User: How does this 84-residue minibinder sit on its target, a DUF192 domain-containing protein from Flavobacteriaceae?

Target: MRKTLKKLSLLGGIVLTLTACKENPKNKVITTPEITFQKDGELYFVNAEKDTLKHLEIETAVSSYEQQTGLMYRKQMQENRGMLFMYNNERPRPNFYMKNTYIPLDLIYINSNNIVVDINRDAKPLNESPIPSQAPAQYVLEVNGNKAQAWNISKGDSIILHLN

Starting design: DEEEFEPSAPFPDIDILKEERVEDGEEGDAFRREQLQKLRDHLEILLELKAKAIAAGNEKELRRLERHERFFREVIRQAEEELQ

Modelled complex:
């Protein structure tokens, strides 16, 4: 309880003055503040039977900076959220990686017809190797790792977007 | 009008595991100074992008850039404290 003490065991009385006042700043681990989620819209996954499989809130990555940063430095993302990378053209997106990314992620690749064309599952934090994908995609959606399986999302499923 | 996705700008490596391996002393301080310089360079890029977002009236992008600015300013502050 009383480590905040002024209190001293005084057998020397001396110990207090130096050890209590000093932190060792060279051994501090840098703590990062939270980069908060910004809701830019909603996304629904729909299967061929037109059942809604999942509803997500999304943050969009549209500018070059947004797309290069993505979810870097973020410590967590709520289960019902994702980041949607939106490009001007449909082409393979083989340049995704997990550099500076602490959240395990599934990457869901979506073509210009709003169809899921590839899924890379459970990408590991901090892995700087490019994540392979050759499927042409207009969008890439990042969600928490293993959620595509948990939500039963498969190639051929569709998305519906509502952007604010 | 076509824009090709460019290789990413330098993003500072704030990997805590790498910092946990850095000992005190001159080599540790050299590493911390190098990381601090990368952080400062990145902040300058953010400030330039903010100025462009303000000029364009792009409020959504400005809010995202401000969230990242706050993040990098705090990491920079802590990194500077480590070098004192």
């Amino acid at each position: 309880m009383r480590k905040t003490l002024k209190k001293l065991s005084l057998l020397g009385g001396i110990v207090l003055t130096l050890t209590a006042c000093k932190e060792n700043p060279k051994n501090k681990v840098i703590t990062t503040p939270e980069i908060t989620f910004q809701k830019d819209g909603e996304l629904y996954f729909v299967n061929a039977e037109k059942d809604t499989l999942k509803h997500l809130e999304i943050e969009t990555a549209v500018s070059s900076y947004e797309q290069q940063t993505g979810l870097m430095y973020r410590k967590q993302m709520q289960e019902n959220r994702g980041m949607l990378f939106m490009y001007n053209n449909e082409r393979p997106r083989p340049n995704f990686y997990m550099k500076n990314t602490y959240i395990p992620l599934d990457l869901i690749y979506i073509n210009s017809n709003n169809i899921v064309v590839d899924i890379n599952r459970d990408a590991k934090p901090l892995n700087e190797s490019p994540i392979p994908s050759q499927a042409p995609a207009q969008y890439v959606l990042e969600v928490n790792g293993n959620k595509a399986q948990a939500w039963n999302i498969s190639k051929g499923d569709s998305i519906i977007l509502h952007l604010n | 009008d076509e824009e090709e996705f460019e290789p990413s700008a330098p993003f500072p490596d704030i990997d805590i595991l790498k910092e946990e391996r850095v000992e005190d002393g001159e080599e540790g301080d050299a590493f911390r100074r190098e990381q601090l310089q990368k952080l400062r360079d990145h902040l300058e890029i953010l400030l330039e992008l903010k100025a462009k977002a303000i000029a364009a009236g792009n409020e959504k992008e400005l809010r995202r850039l401000e969230r990242h600015e706050r993040f990098f300013r705090e990491v920079i502050r802590q990194a500077e404290e480590e070098l004192q």

Expert: All structures and binding effects here are inferred by computation, not observed. The binder's third helix runs along the target's Ile30 to Gln38 loop, with binder Phe71 and Phe72 against target Tyr73. Binder His42, Leu46 and Leu49 in helix 2 join Leu65 and His68 in helix 3 around target Tyr65, which the binder's N-terminal loop also reaches. Each trial mutates the incumbent, the best binder so far.

User: Leu46 touches target Tyr65, and Glu82 in helix 3 touches target Lys28. What is the expected outcome of L46F+E82D?

Expert: Probably greatly diminished binding. Phe46 still meets Tyr65 and Asp82 forms a salt bridge with Lys28, but the binder shifts. Bulk at 46 may be responsible, though neither mutation is isolated.

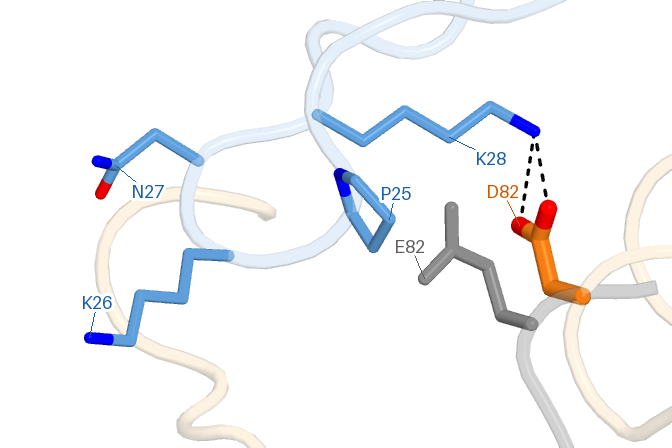
E82D near target Asn27 and Lys28, with the old side chain gray, the new one orange and target residues blue. Only one of the repeated predictions is pictured each time, with dashes for its possible hydrogen bonds; only those that persist from model to model count as bonds in the text.

User: Phe71 lies against target Thr32, Pro33, Ile35 and Tyr73, and Leu46 against target Tyr65. Does L46W+F71M retain less affinity than the incumbent?

Expert: Yes, it is predicted to retain less. Trp46 hydrogen-bonds to Tyr65, but binder His42 loses that tyrosine and Met71 loses Pro33. Crowding at 46 or the missing ring at 71 could explain it.

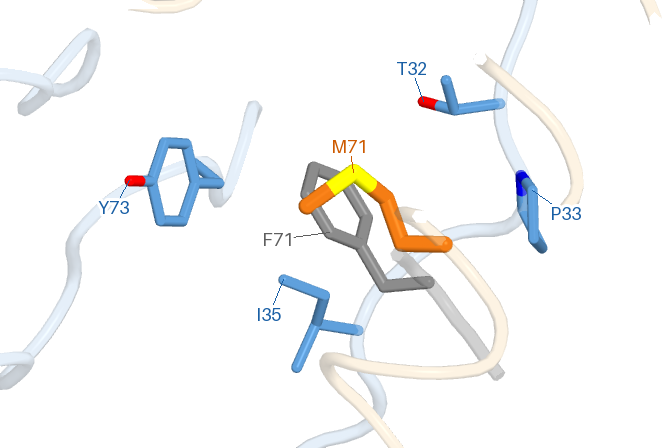
F71M beside target Thr32, Pro33, Ile35 and Tyr73.

User: Loop residue Asp13 grazes target Asn100. Arg67 in helix 3 bonds with target Thr36, Gln38 and Glu59. Will D13Q+R67S let the binder engage more strongly?

Expert: No, about as strongly, by prediction. Gln13 makes only glancing contacts, and Ser67 keeps just the Thr36 backbone hydrogen bond. Relief of repulsion from target Arg74 may offset the losses.

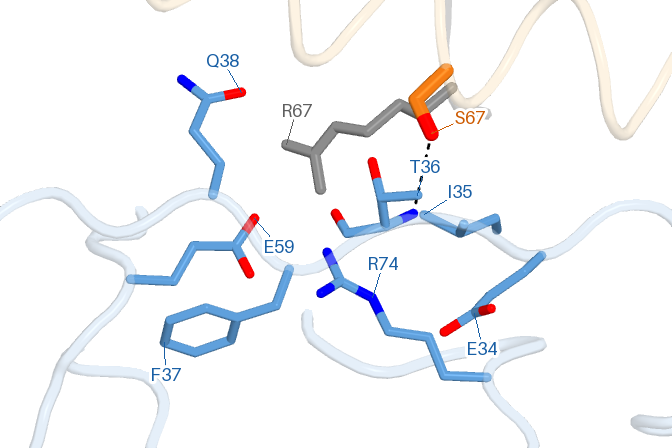
R67S near target Thr36, Gln38, Glu59 and Arg74.

User: How would you describe the impact of R67Q+F72Y, changing that same arginine and a ring resting on target Tyr73?

Expert: Most likely negligible for predicted binding. Gln67 hydrogen-bonds to target Thr36 and Tyr72 stays on Tyr73, suggesting that the important contacts survive.

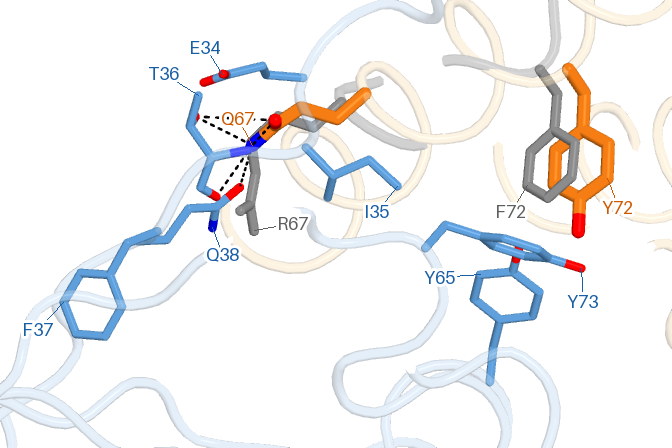
R67Q+F72Y with target Ile35, Thr36, Tyr65 and Tyr73.

User: Lys18 and Glu20 in helix 1 have no lasting target contact. Is binding preserved, improved or reduced following K18N+E20I?

Expert: Preserved, as modelled. Neither replacement settles on the target, which probably explains the indifference.

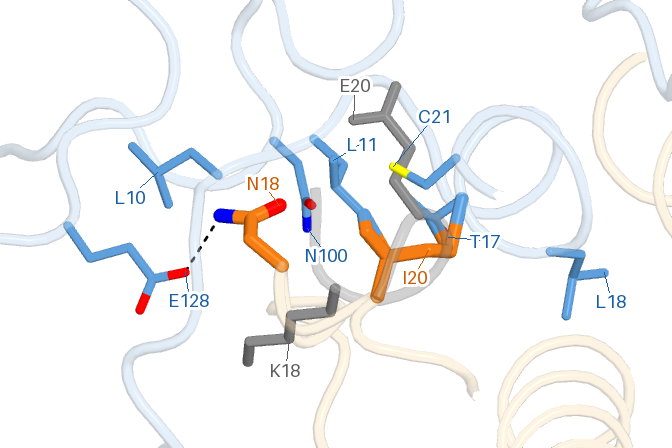
K18N+E20I, with the old binder overlaid on the new pose, near target Leu18, Cys21, Asn100 and Glu128.

User: Loop residue Phe5 touches target Gln68, while Phe71 spans target Thr32, Pro33, Ile35 and Tyr73. What should we expect from F5V+F71Y?

Expert: Binding is expected to stay about the same. Val5 only brushes target Ser64, and Tyr71 trades Thr32 for target Glu34. The ring at 5 seems dispensable here, and a hydroxyl at 71 tolerable.

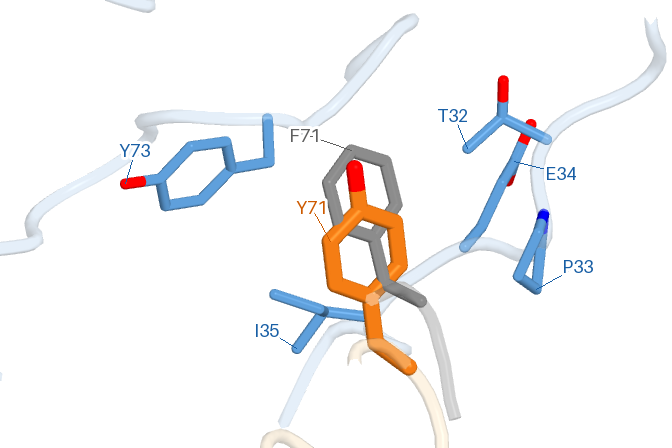
F71Y beside target Pro33, Glu34, Ile35 and Tyr73.

User: Loop residue Glu4 pairs with target Arg91, and Phe72 rests on target Tyr73. Does E4I+F72R retain less affinity?

Expert: Yes, far less is predicted. No reliable bound arrangement emerges, so there are no new contacts to interpret. Losing the salt bridge or putting charge into an aromatic contact could each be costly.

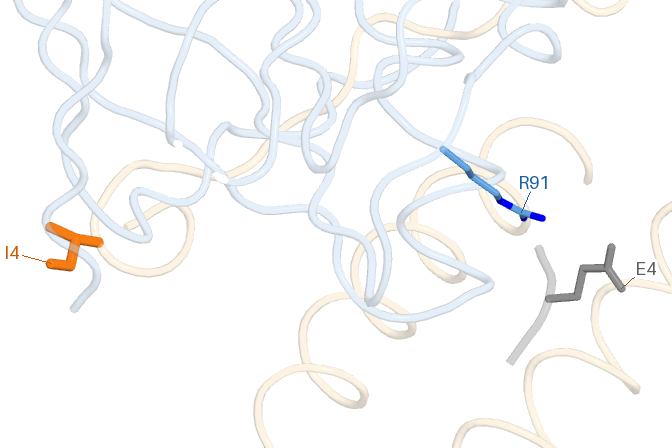
E4I near target Arg91, with the variant overlaid on the earlier pose.

User: In helix 3, Glu61 sits near the like-charged target Glu66, and Glu82 touches target Lys28. Will E61N+E82W strengthen engagement?

Expert: No, computed binding is about as strong. Asn61 skims Glu66 and Trp82 finds target Ile30, but binder His68 and Gln78 each lose a hydrogen bond, perhaps cancelling any gain.

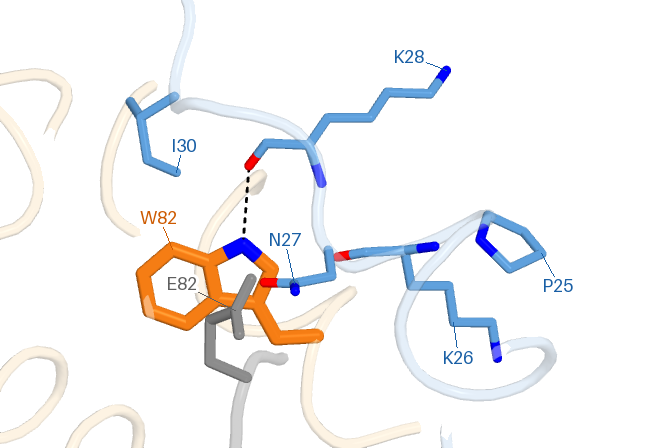
E82W near target Lys28 and Ile30.

User: Glu19 in helix 1 has no steady partner, and Leu65 touches target Tyr65. What impact does E19V+L65R have?

Expert: Negative, the predictions suggest. Val19 stays unengaged. Arg65 keeps the tyrosine contact and hydrogen-bonds to target Ser63, but binder His68 loses its hydrogen bond to that tyrosine. A long, charged side chain may disturb this cluster.

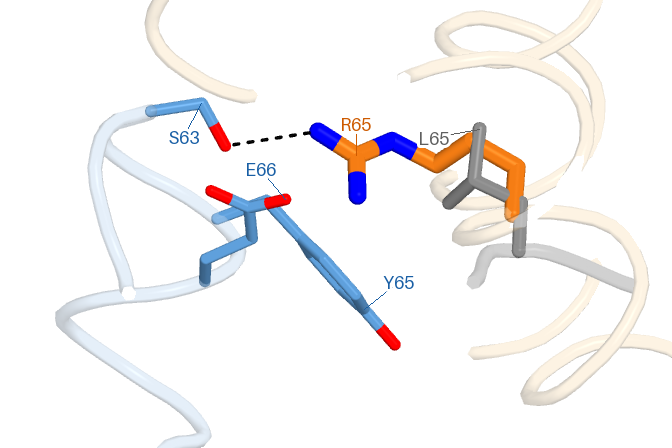
L65R beside target Ser63, Tyr65 and Glu66.

User: Loop residue Phe11 contacts target Tyr65, Gln68, Thr69 and Met72, and Glu61 faces target Glu66. Does F11I+E61L preserve, improve or reduce binding?

Expert: It improves predicted binding and becomes the incumbent. Ile11 keeps Tyr65 and Gln68, while Leu61 lies against target Ser63 and Glu66. Replacing repulsion with nonpolar packing, which Asn61 hardly offered, plausibly helps, although Ile11 may contribute.

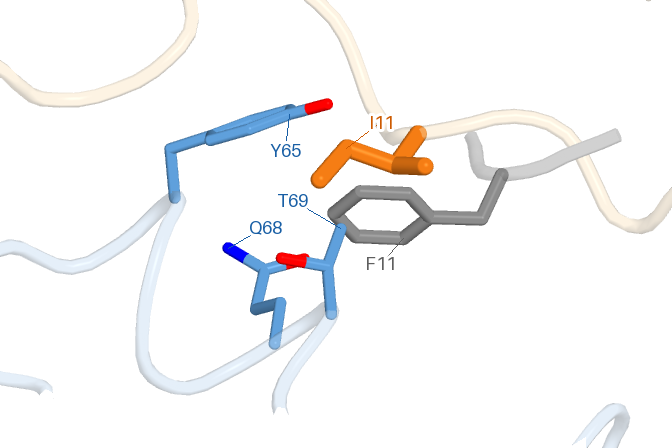
F11I near target Tyr65, Gln68 and Thr69, with the old binder overlaid on the new pose.

User: In this incumbent's loop, Glu2 grazes target residues including Val62 and Asn88, and Phe5 skims target Ser63 to Tyr65. What is expected of E2V+F5I?

Expert: Probably unchanged binding, by prediction. Val2 finds no stable partner and Ile5 brushes Ser64, so there was apparently little to lose.

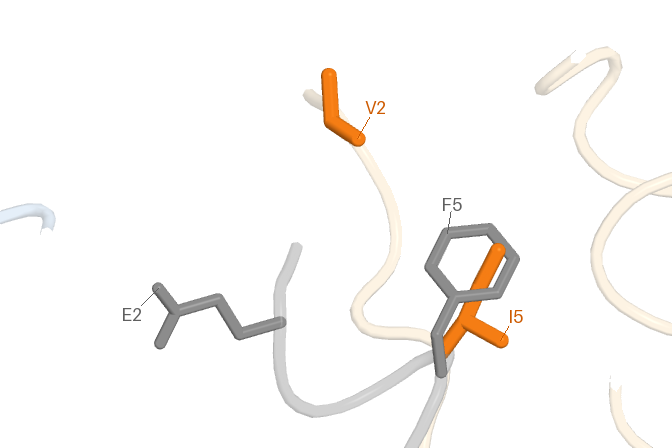
E2V+F5I, with the old binder overlaid on the new pose and no target residue near enough to draw.

User: Glu2 has those same faint contacts, and Lys18 just reaches target Tyr102. Does E2Y+K18Y hold less affinity?

Expert: No, modelled affinity is about the same. Tyr2 meets target Val62 and Asn88, and Tyr18 meets target Ile30. The contacts don't explain why this extra packing brings no gain.

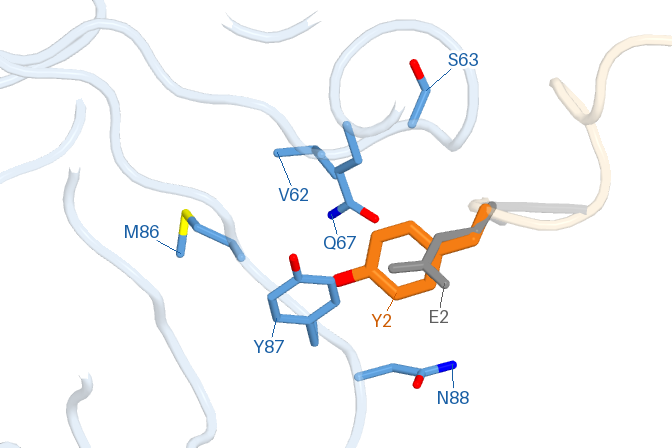
E2Y near target Val62, Gln67, Tyr87 and Asn88.

User: Arg64 in helix 3 forms salt bridges with target Glu59 and Glu66, and Phe72 touches target Tyr73. Will R64E+F72A make the binder engage more strongly?

Expert: No, far less strongly, as computed. Glu64 confronts both glutamates with its own negative charge, and Ala72 loses Tyr73. Repulsion and lost aromatic packing are both plausible causes.

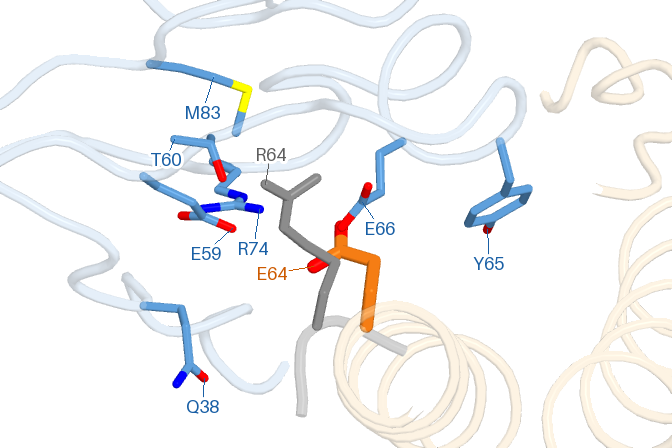
R64E among target Glu59, Glu66 and Arg74.

User: Loop residue Glu6 hydrogen-bonds to target Ser64, and Leu46 touches target Tyr65. How would you describe the effect of E6A+L46V?

Expert: Positive for predicted binding, making this the incumbent. Ala6 gives up the hydrogen bond and Val46 keeps Tyr65. Binder Phe5 gains a backbone hydrogen bond to Tyr65, and binder Pro7 settles on Ser64. Smaller side chains may let the loop fit closer, though either mutation could be responsible.

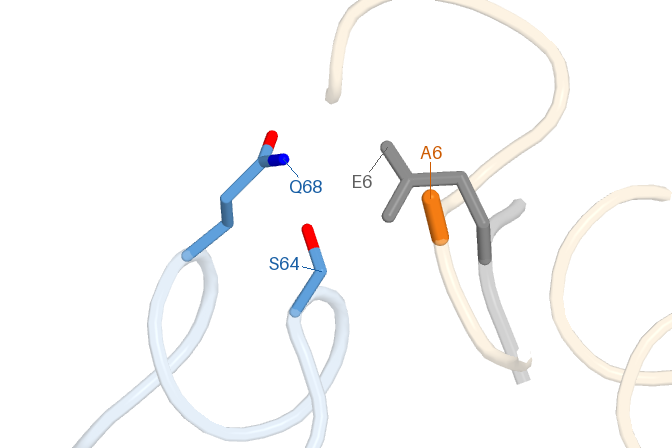
E6A near target Ser64 and Gln68.

User: Asp13 now touches target Lys99, near target Glu128, and Leu49 rests on target Tyr65. Is binding preserved, improved or reduced after D13E+L49K?

Expert: Reduced, in the prediction. Glu13 presses against the like-charged Glu128, Lys49 stays on Tyr65, and binder Phe5 loses its backbone bond. Acid repulsion or charge in the tyrosine cluster may be the cost.

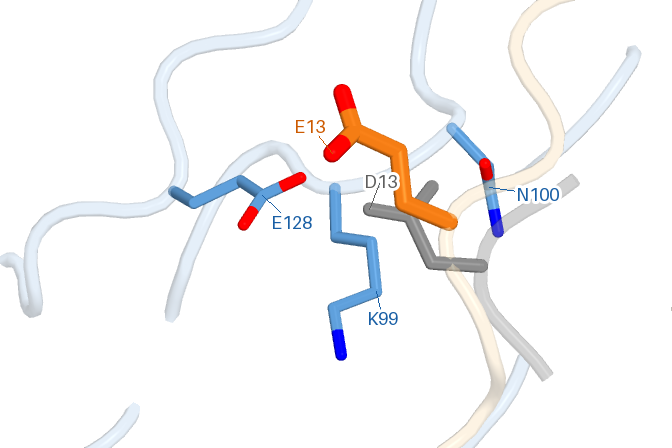
D13E near target Lys99, Asn100 and Glu128.

User: Glu19 now touches target Val29. Lys60 in helix 3 pairs with target Asp40 and Glu66 and hydrogen-bonds to target Thr60. What is the expected outcome of E19L+K60R?

Expert: Improved binding is expected, so both mutations carry forward. Leu19 meets target Ile30. Arg60 keeps the Glu66 salt bridge, loses the one to Asp40 and reaches target Val62. Nonpolar pairing at 19 and arginine's broader reach could both help.

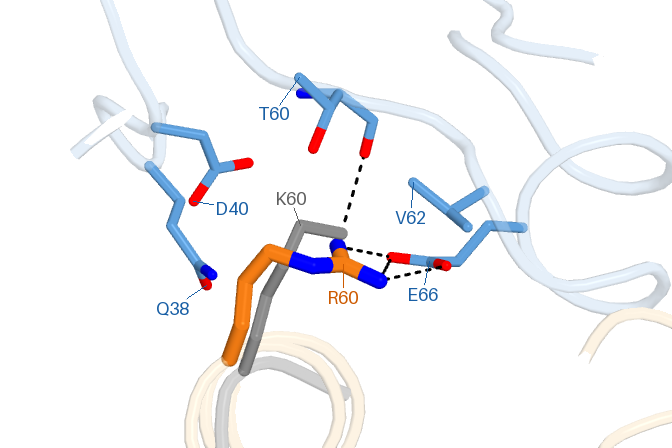
K60R among target Gln38, Asp40, Thr60, Val62 and Glu66.

User: Which design is best overall?

Expert: The one carrying E6A+F11I+E19L+L46V+K60R+E61L, with a confidently modelled interface and far better predicted binding than the start.

Final design: DEEEFAPSAPIPDIDILKLERVEDGEEGDAFRREQLQKLRDHLEIVLELKAKAIAAGNERLLRRLERHERFFREVIRQAEEELQ

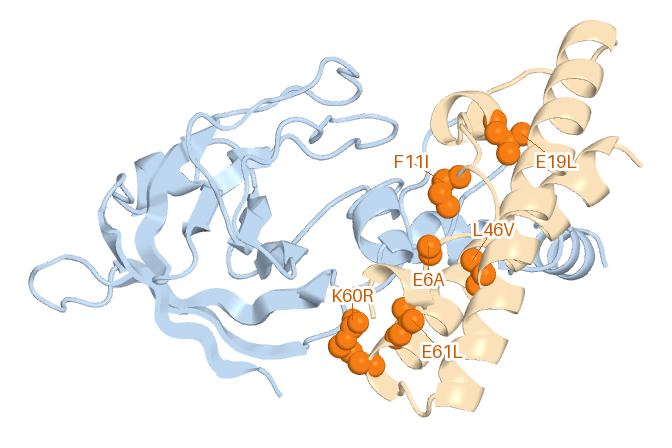
The final complex, with the target pale blue, the binder pale orange and side chains differing from the start as orange spheres.

User: What does this target want from a binder?

Expert: Mutations come in pairs here, so single-position preferences are inferences. The predictions favor surrounding target Tyr65 with aliphatic side chains at binder positions 11, 46, 49 and 65, plus hydrogen bonds from His42 and His68. They favor aromatic rings at 71 and 72 against target Tyr73, and positive charge at 60 and 64 facing target Asp40, Glu59 and Glu66. Leucines at 19 and 61 and alanine at 6 accompany gains, while 2, 5, 18 and 67 tolerate change.

They disfavor large rings at 46, positive charge at 49 or 65, an acid at 64, a longer acid at 13, and removing the ring at 71 or especially 72.